Designing a minibinder for threonylcarbamoyl-AMP synthase

The target is threonylcarbamoyl-AMP synthase, with this sequence: MTPPAVSSGDDLAQAVDALRRGGVVAYPTEAVFGLGCDPHDHAAFARLFALKQRPPTQGVLLIGAEFAHVAPYIDLAATPASALERARASWPGPHTWIFPRAVDVPEWIAGGHAGIALRVTAHPPAAALCRAFGGALVSTSANRHGEPPARRSEDVQHAFPTGIDAILNGETGGLERPTPIRDAITGESVRS

The starting binder is: MKKVKLTPARFKLIKKFVEEVIKDEEIKEKILKAYENGDYEEMEKLQPFIEEQLDKYIEEIAKR

Co-folded model of the target and the binder:
């Protein structure tokens, strides 16, 4: 009955506090639980990927609740207006777009790539977290190498008995497969 | 202090974005002050103005 956006106020407040203190949080997204942190906190970012036991060499997804949360990461001058409009027409929604990245995006977020993957989520608990935090968050699946991604809070606790500073309880959005990734400039699929 | 300041890297990114996109000087000044001070309550209040200015900026780009 109650929408996921009305999860316990303690849960949301604890997750936001953890993010602001350099913590790693788990939270439900459209398909699976994600792990997130402040993208500008290098120590938090390093801890997140140490938990996953995977290097972040392929860049990371940043998720926001509003276009203005993700727009600072885009090289707006290098991005055609049609590319911006294409992505914005799909948002809020379960659609990830790769844009030319702004020059001041931290090196660890970019992973050596010229592009950056962004999503403006419609999923209420993830959106609530981004709004309360006040910006974009790192988003990557909540799993260790070779394991299926967590779909419930209990799965997160099982997969990561230590190392997660807060779990935002809630339900995933029910998608069975990962959100598509497309190139904003060409419109072509990068991952379907 | 009750506020949590942004990291220098985050502020640098945000400042560049605001200077490029926000045309209204009064709104620009309020946004930069809120971000510089880590004033999340003020940042939330300013969000609708940021979205409005971003929409206008994109419309300007589309005319080029």
């Amino acid at each position: 009955m109650t929408p996921p956006a009305v999860s316990s106020g303690d849960d949301l407040a604890q997750a936001v506090d953890a993010l602001r203190r350099g913590g790693v949080v788990a939270y439900p997204t459209e398909a699976v639980f994600g792990l997130g942190c402040d993208p500008h906190d290098h120590a938090a970012f390093a801890r997140l990927f140490a938990l996953k036991q995977r290097p972040p060499t392929q860049g990371v997804l940043l998720i926001g609740a509003e276009f203005a949360h993700v727009a600072p990461y885009i090289d707006l001058a290098a991005t055609p207006a049609s590319a911006l409009e294409r992505a914005r027409a799909s948002w809020p929604g379960p659609h990830t777009w790769i844009f030319p990245r702004a020059v001041d995006v931290p090196e660890w977020i970019a992973g050596g790539h010229a592009g950056i993957a962004l999503r403006v989520t419609a999923h209420p608990p993830a959106a609530a977290l981004c709004r309360a935090f006040g910006g974009a968050l790192v988003s990557t699946s909540a799993n260790r190498h070779g394991e299926p991604p967590a779909r419930r809070s209990e799965d997160v606790q099982h997969a990561f008995p230590t190392g997660i500073d807060a779990i935002l309880n809630g339900e995933t959005g029910g998608l069975e497969r990962p959100t598509p990734i497309r190139d904003a400039i060409t419109g072509e699929s990068v991952r379907s | 202090m009750k506020k949590v300041k942004l990291t220098p890297a985050r502020f640098k990114l945000i400042k560049k974005f605001v200077e490029e996109v926000i045309k209204d000087e009064e709104i620009k000044e309020k946004i930069l002050k809120a971000y510089e001070n880590g004033d999340y309550e003020e940042m939330e209040k300013l969000q609708p103005f940021i979205e409005e200015q971003l929409d206008k900026y994109i419309e300007e780009i589309a005319k080029r």

All structures and outcomes here are computed predictions, and none has been tested by experiment.

Our first trial combines E51W and I61Y, which make for a far worse predicted binder. In the starting design, the binder's Glu51 rests on the target's Ala68 and hydrogen-bonds to its backbone, while Ile61 touches the target's Ala81. The variant cannot be placed reliably. Bulky rings may crowd these sites, but we cannot tell which substitution matters.

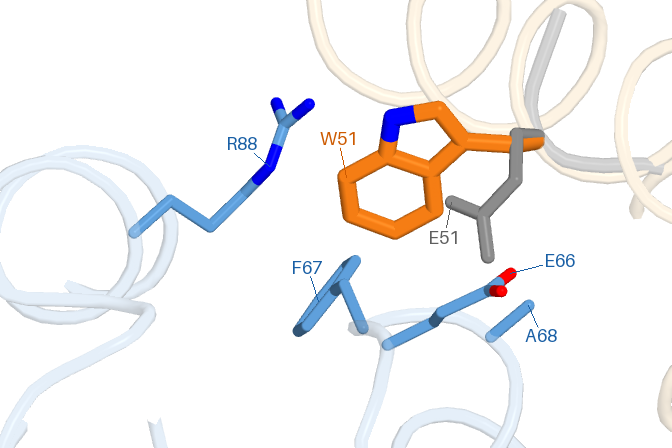
E51W is laid onto the earlier design's pose near target Glu66, Phe67, Ala68 and Arg88, with the old side chain gray, the new one orange and the target's residues blue. These views use one predicted model apiece and draw its polar contacts as dashes; the text follows the consensus of the predictions, so the two can differ.

Next, R10M and E51Q make the predicted interaction weaker than that of the running best, still the starting design. Arg10, in the binder's first helix, forms a salt bridge with the target's Asp38, hydrogen-bonds to the Gly134 backbone and lies against His40 and Phe133. Methionine keeps only His40. Gln51 removes a negative charge near the target's Glu66 but loses the bond to Ala68, so any relief from repulsion seems outweighed.

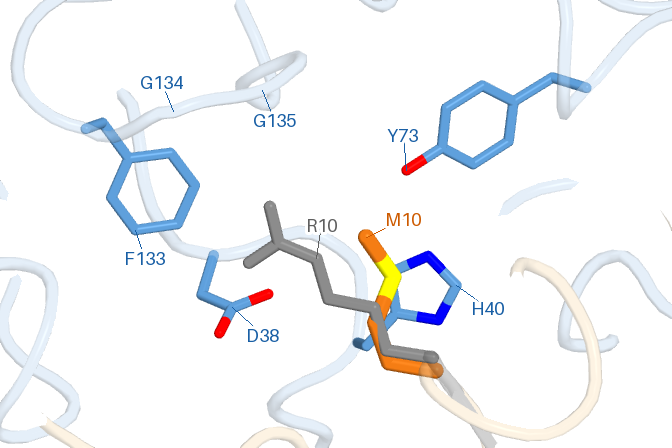
R10M is shown with target Asp38, His40, Phe133 and Gly134.

With K12H and E20K, the modelled hold on the target is about as firm as before. His12 replaces a salt bridge to the target's Asp104 with a hydrogen bond, plausibly a fair exchange. Lys20 gives up the glutamate's contact with the target's Leu76, as does the binder's Phe17, at little apparent cost. Neither substitution is kept.

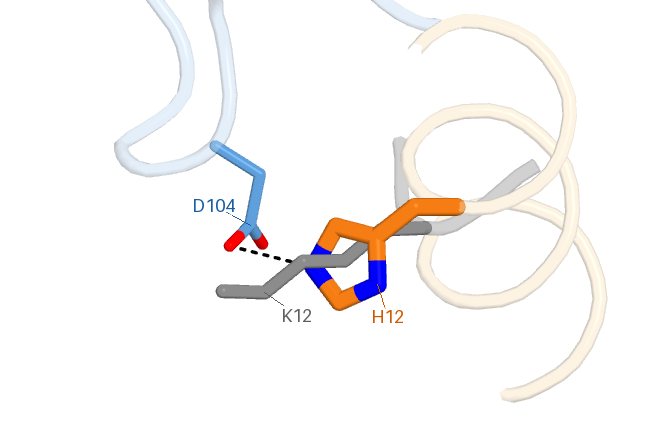
K12H is shown beside target Asp104.

Our model suggests that L13E and F17N greatly hinder recognition of the target. Leu13 nestles among the target's His40, Pro72, Tyr73, Asp104 and Val105, and Phe17 covers Ala71, Pro72 and Leu76. No dependable pose emerges for the variant. Polar groups probably suit this largely hydrophobic patch poorly, especially an acid next to Asp104.

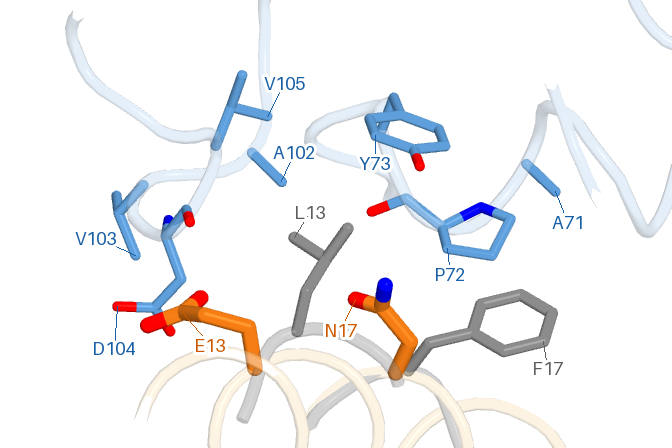
L13E and F17N are laid onto the earlier design's pose near target Ala71, Pro72, Tyr73, Asp104 and Val105.

When Y40Q and A62F are introduced, the predicted complex is much weaker. Both sit in the binder's third helix. Tyr40 leans on the target's Arg20, whereas glutamine hydrogen-bonds to it and to the Ala132 backbone. Phe62 reaches the target's Pro80, Ala81 and Leu84, where alanine only grazed the surface. These gains do not explain the result, but the binder's Phe17 loses Leu76 and its Ile58 loses Arg88, hinting at a disturbed fit.

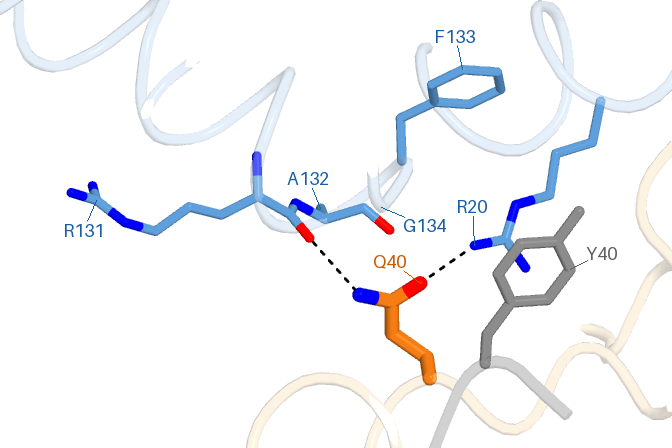
Y40Q is shown with target Arg20, Arg131 and Ala132.

R10I and E51A make for a far worse binder in the model. Ile10 retains only the target's His40, Ala51 has no lasting contact, and the binder's Lys12 loses its salt bridge to Asp104. Stripping polar anchors from both helices is the likely cost.

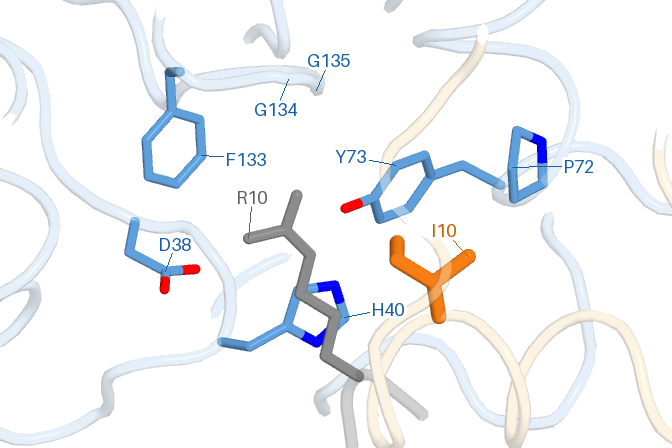
R10I is shown with target Asp38, His40, Phe133 and Gly134.

Relative to the running best, V4Q and A9S make the predicted interaction stronger. Val4, in the binder's opening loop, only brushes the target's Arg20, but glutamine lies against it and hydrogen-bonds to its backbone. Ser9 likewise turns alanine's faint touch on the target's His40 into a hydrogen bond. Either may be responsible, and both are carried forward as the new running best.

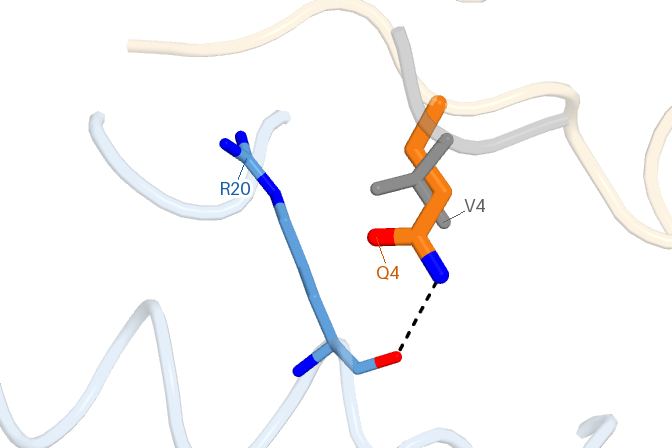
V4Q is shown beside target Arg20.

Judged against that design, the variant with D55G and I61Y has an essentially unchanged predicted hold. Gly55 surrenders the aspartate's salt bridge and hydrogen bond with the target's Arg88, and the binder's Ile58 loses that residue too. Tyr61 keeps the target's Ala81 and adds Leu84 and hydrogen bonds to the backbone of Ala77 and Thr79. Gain and loss may cancel, and neither substitution stays. Since tyrosine can fit here, Trp51 becomes the likelier culprit in the first trial.

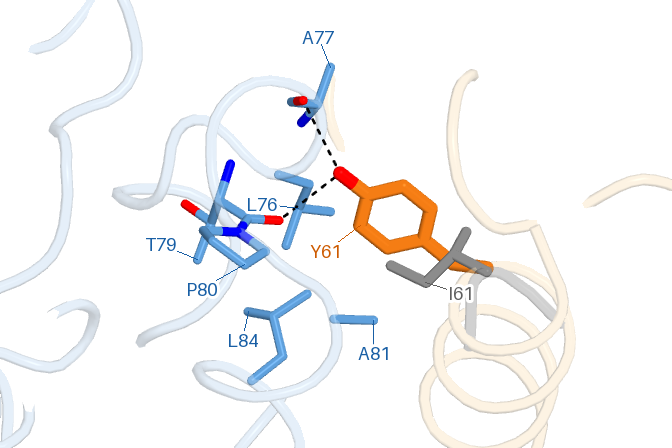
I61Y is shown with target Ala77, Thr79, Ala81 and Leu84.

The model suggests that M1E and I58A hinder recognition. Met1 only skims the target's Arg20 and Ala132, and glutamate makes no persistent contact. Ile58, though, fits against the target's Phe67, Leu84, Glu85 and Arg88, and alanine reaches only Arg88. That lost hydrophobic packing probably outweighs a hydrogen bond gained between the binder's Gln47 and the target's Glu66.

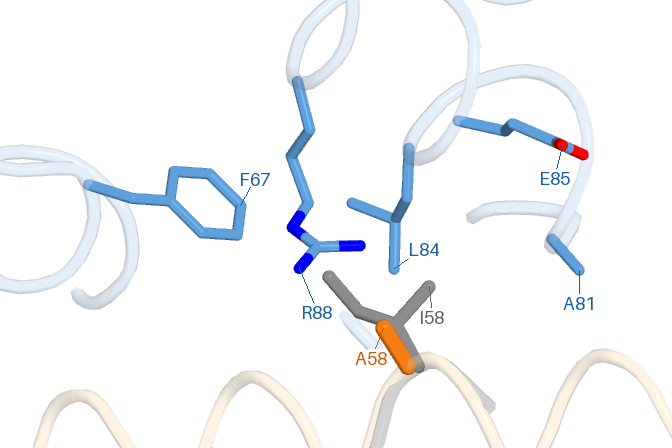
I58A is shown with target Phe67, Leu84, Glu85 and Arg88.

When R10G and F17N go in, the computed complex is far weaker. Gly10 loses the salt bridge to the target's Asp38 and hardly meets His40, and glycine also tends to destabilize helices. Asn17 keeps only Pro72 from the target patch under the phenyl ring, and the binder's Leu13 slips off Val105. Much of the first helix's grip seems to go.

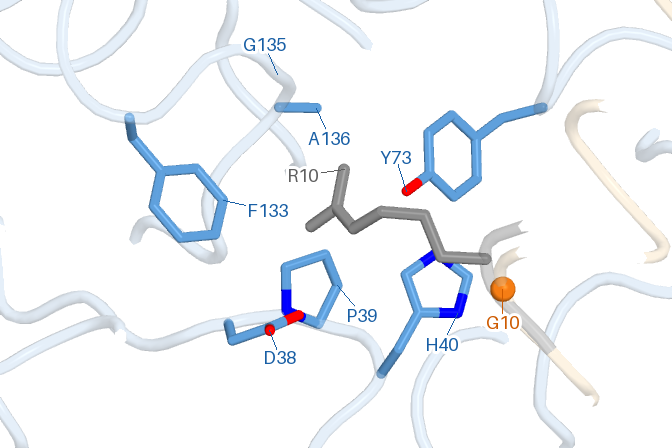
R10G is shown with target Asp38, His40 and Phe133.

S9Y and A62W make for a much worse predicted binder. Ser9 hydrogen-bonds to the target's His40, and Ala62 just reaches its Ala81. With large rings at both positions, the model finds no trustworthy placement, so crowding is a reasonable guess without new contacts to confirm it.

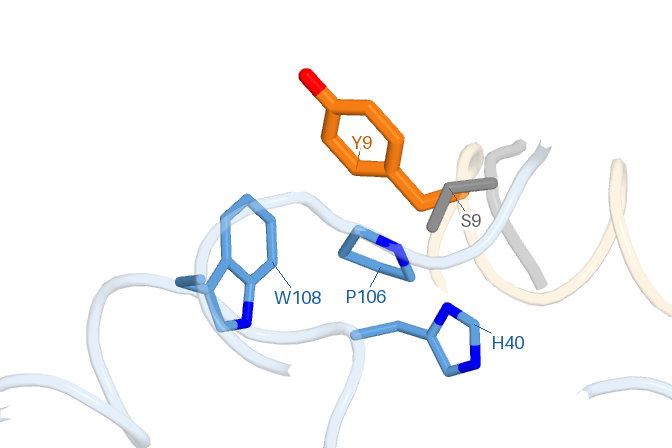
S9Y is shown with target His40, Pro106 and Trp108.

F17W and Y40I leave the predicted interaction neither clearly stronger nor weaker. Trp17 covers the same target residues as phenylalanine, namely Ala68, Ala71, Pro72 and Leu76, suggesting that either ring serves. Ile40 only grazes the Arg20 that tyrosine leaned on. Among other shifts, the binder's Glu51 trades Ala68 for a salt bridge with Arg88. The running best stands.

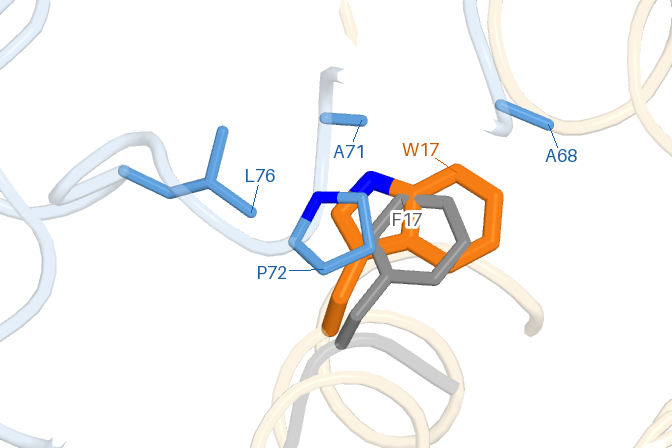
F17W is shown with target Ala68, Ala71, Pro72 and Leu76.

With S9F and I50V, the modelled hold is looser. Phe9 loses serine's hydrogen bond to the target's His40 and finds no stable replacement. Val50, like isoleucine, scarcely reaches the target's Ala68. Although the binder's Gln47 gains a bond to Glu66, the loss at position 9 probably dominates, consistent with the tyrosine variant.

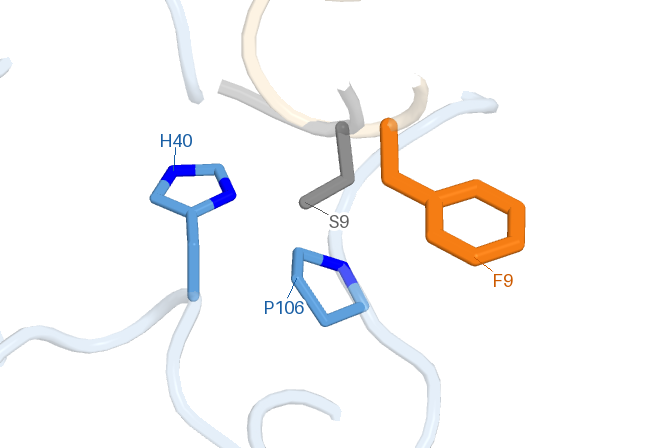
S9F is shown with target His40 and Pro106.

Our model suggests that E59D and I61K enhance recognition of the target. Glu59 has no lasting partner, whereas the shorter aspartate forms a salt bridge with the target's Arg88. Ile61 touches only Ala81, but lysine stretches along the target's Pro80, Ala81 and Leu84 and hydrogen-bonds to the backbone of Leu76, Ala77 and Thr79. Its hydrocarbon stem can pack while its charged tip donates to carbonyl oxygens. Both substitutions join the running best.

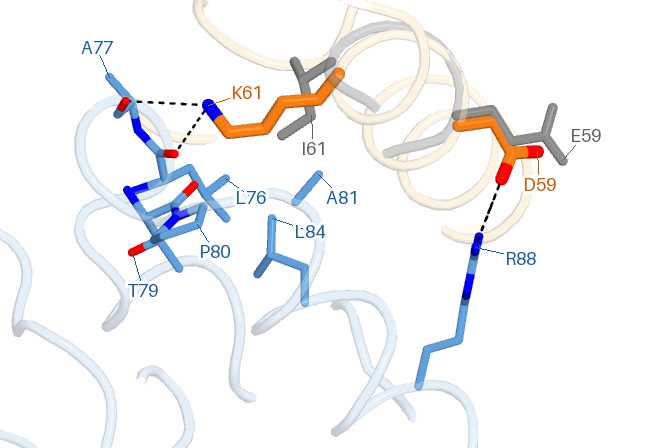
I61K and E59D are shown with target Leu76, Ala77, Thr79, Pro80, Ala81, Leu84 and Arg88.

When L54M and K61Q are introduced, the predicted complex is much weaker. Met54 keeps leucine's contacts with the target's Phe67 and Ala71 but leaves Ala68, as does the binder's Glu51. Gln61 loses the backbone hydrogen bonds and only brushes Ala81. Being polar is apparently not enough here, perhaps because glutamine lacks the reach of lysine or tyrosine.

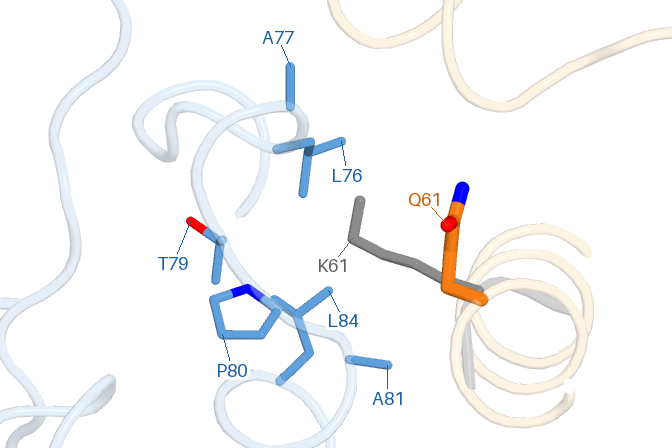
K61Q is shown with target Leu76, Ala77, Thr79 and Ala81.

Against the target, F17N and K61I make for a worse predicted binder. Asn17 again holds only the target's Pro72, and Ile61 falls back to Ala81, its side chain unable to hydrogen-bond. The binder's Asp59 also ends up near the like-charged target Glu85. Every variant with Asn17 has fared poorly, though always with a second substitution.

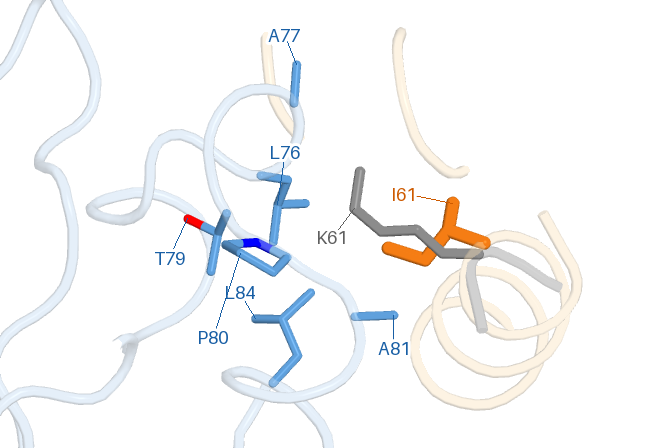
K61I is shown with target Leu76, Ala77, Thr79 and Ala81.

Q47R and L54F make the computed interaction weaker. Gln47 rests on the target's Glu66, and arginine adds a salt bridge there but approaches the positive Arg131. Phe54 trades the target's Ala68 for Leu76, while the binder's Glu51 and Lys61 lose backbone bonds to Phe67 and Ala77, respectively. Repulsion or a slightly displaced helix could cancel the new bridge's benefit.

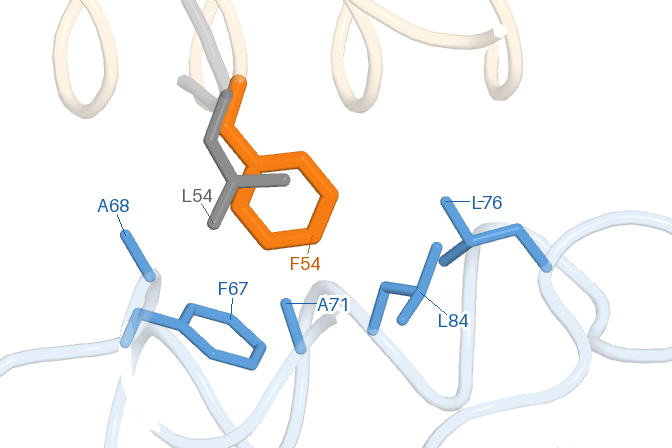
L54F is shown with target Phe67, Ala68, Ala71 and Leu76.

Judged against the running best, the variant with I58L and D59E has a looser predicted hold. Leu58 meets the same target residues as isoleucine: Phe67, Leu84 and Arg88. Glu59 loses the salt bridge to Arg88, suggesting that side-chain length matters as well as charge. Leucine's shape may contribute too, since the binder's Phe17, Glu20 and Glu51 also lose contacts.

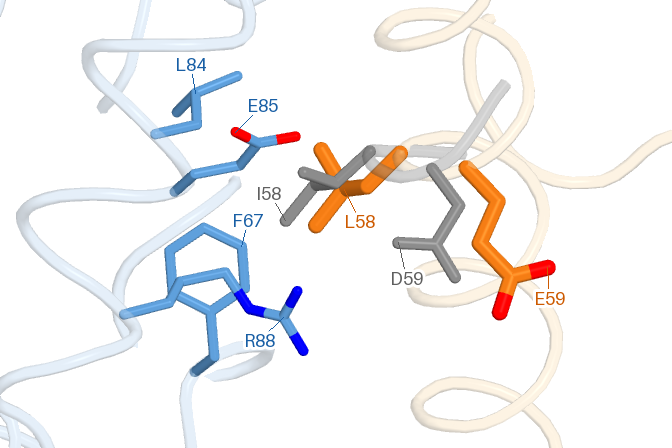
I58L and D59E are shown with target Phe67, Leu84, Glu85 and Arg88.

The overall best design carries V4Q, A9S, E59D and I61K. It is predicted to bind far better than the start, with a confidently modelled interface. Its sequence is: MKKQKLTPSRFKLIKKFVEEVIKDEEIKEKILKAYENGDYEEMEKLQPFIEEQLDKYIDEKAKR

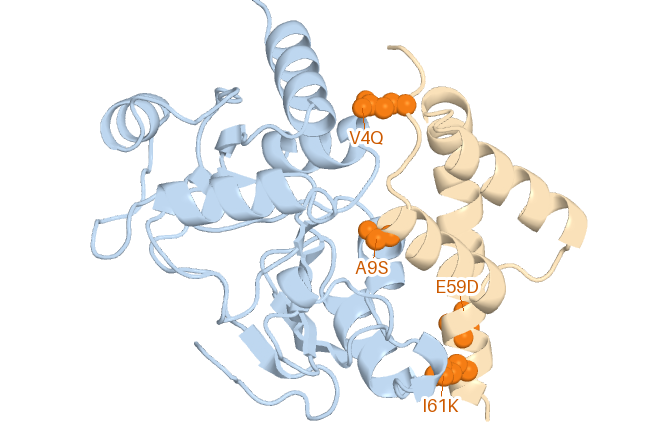
The final complex is shown with the target pale blue, the binder pale orange and the side chains that differ from the start as orange spheres.

So what does this target want? Because the substitutions come in pairs, individual preferences remain inferences. The predictions favor a hydrophobic center, with the binder's Leu13 against the target's Tyr73 and Val105, an aromatic ring at 17 over Pro72 and Leu76, and Leu54 and Ile58 against Phe67.

Around that center they favor well-placed polar groups. The binder's Gln4 bonds to the target's Arg20 backbone, Ser9 to His40, and Glu51 to the backbone of Phe67 and Ala68. Lys12 and Lys16 pair with the target's Asp104, aspartates at 55 and 59 pair with Arg88, and a long donor at 61, preferably lysine, reaches the backbone around Ala77. Arginine remains favored at binder position 10, although its Asp38 bridge is absent from the final model.

The predictions argue against polar residues at binder positions 13 and 17, bulky rings at 9, 51, 54 and 62, methionine at 54, shrinking Ile58, and shortening Lys61.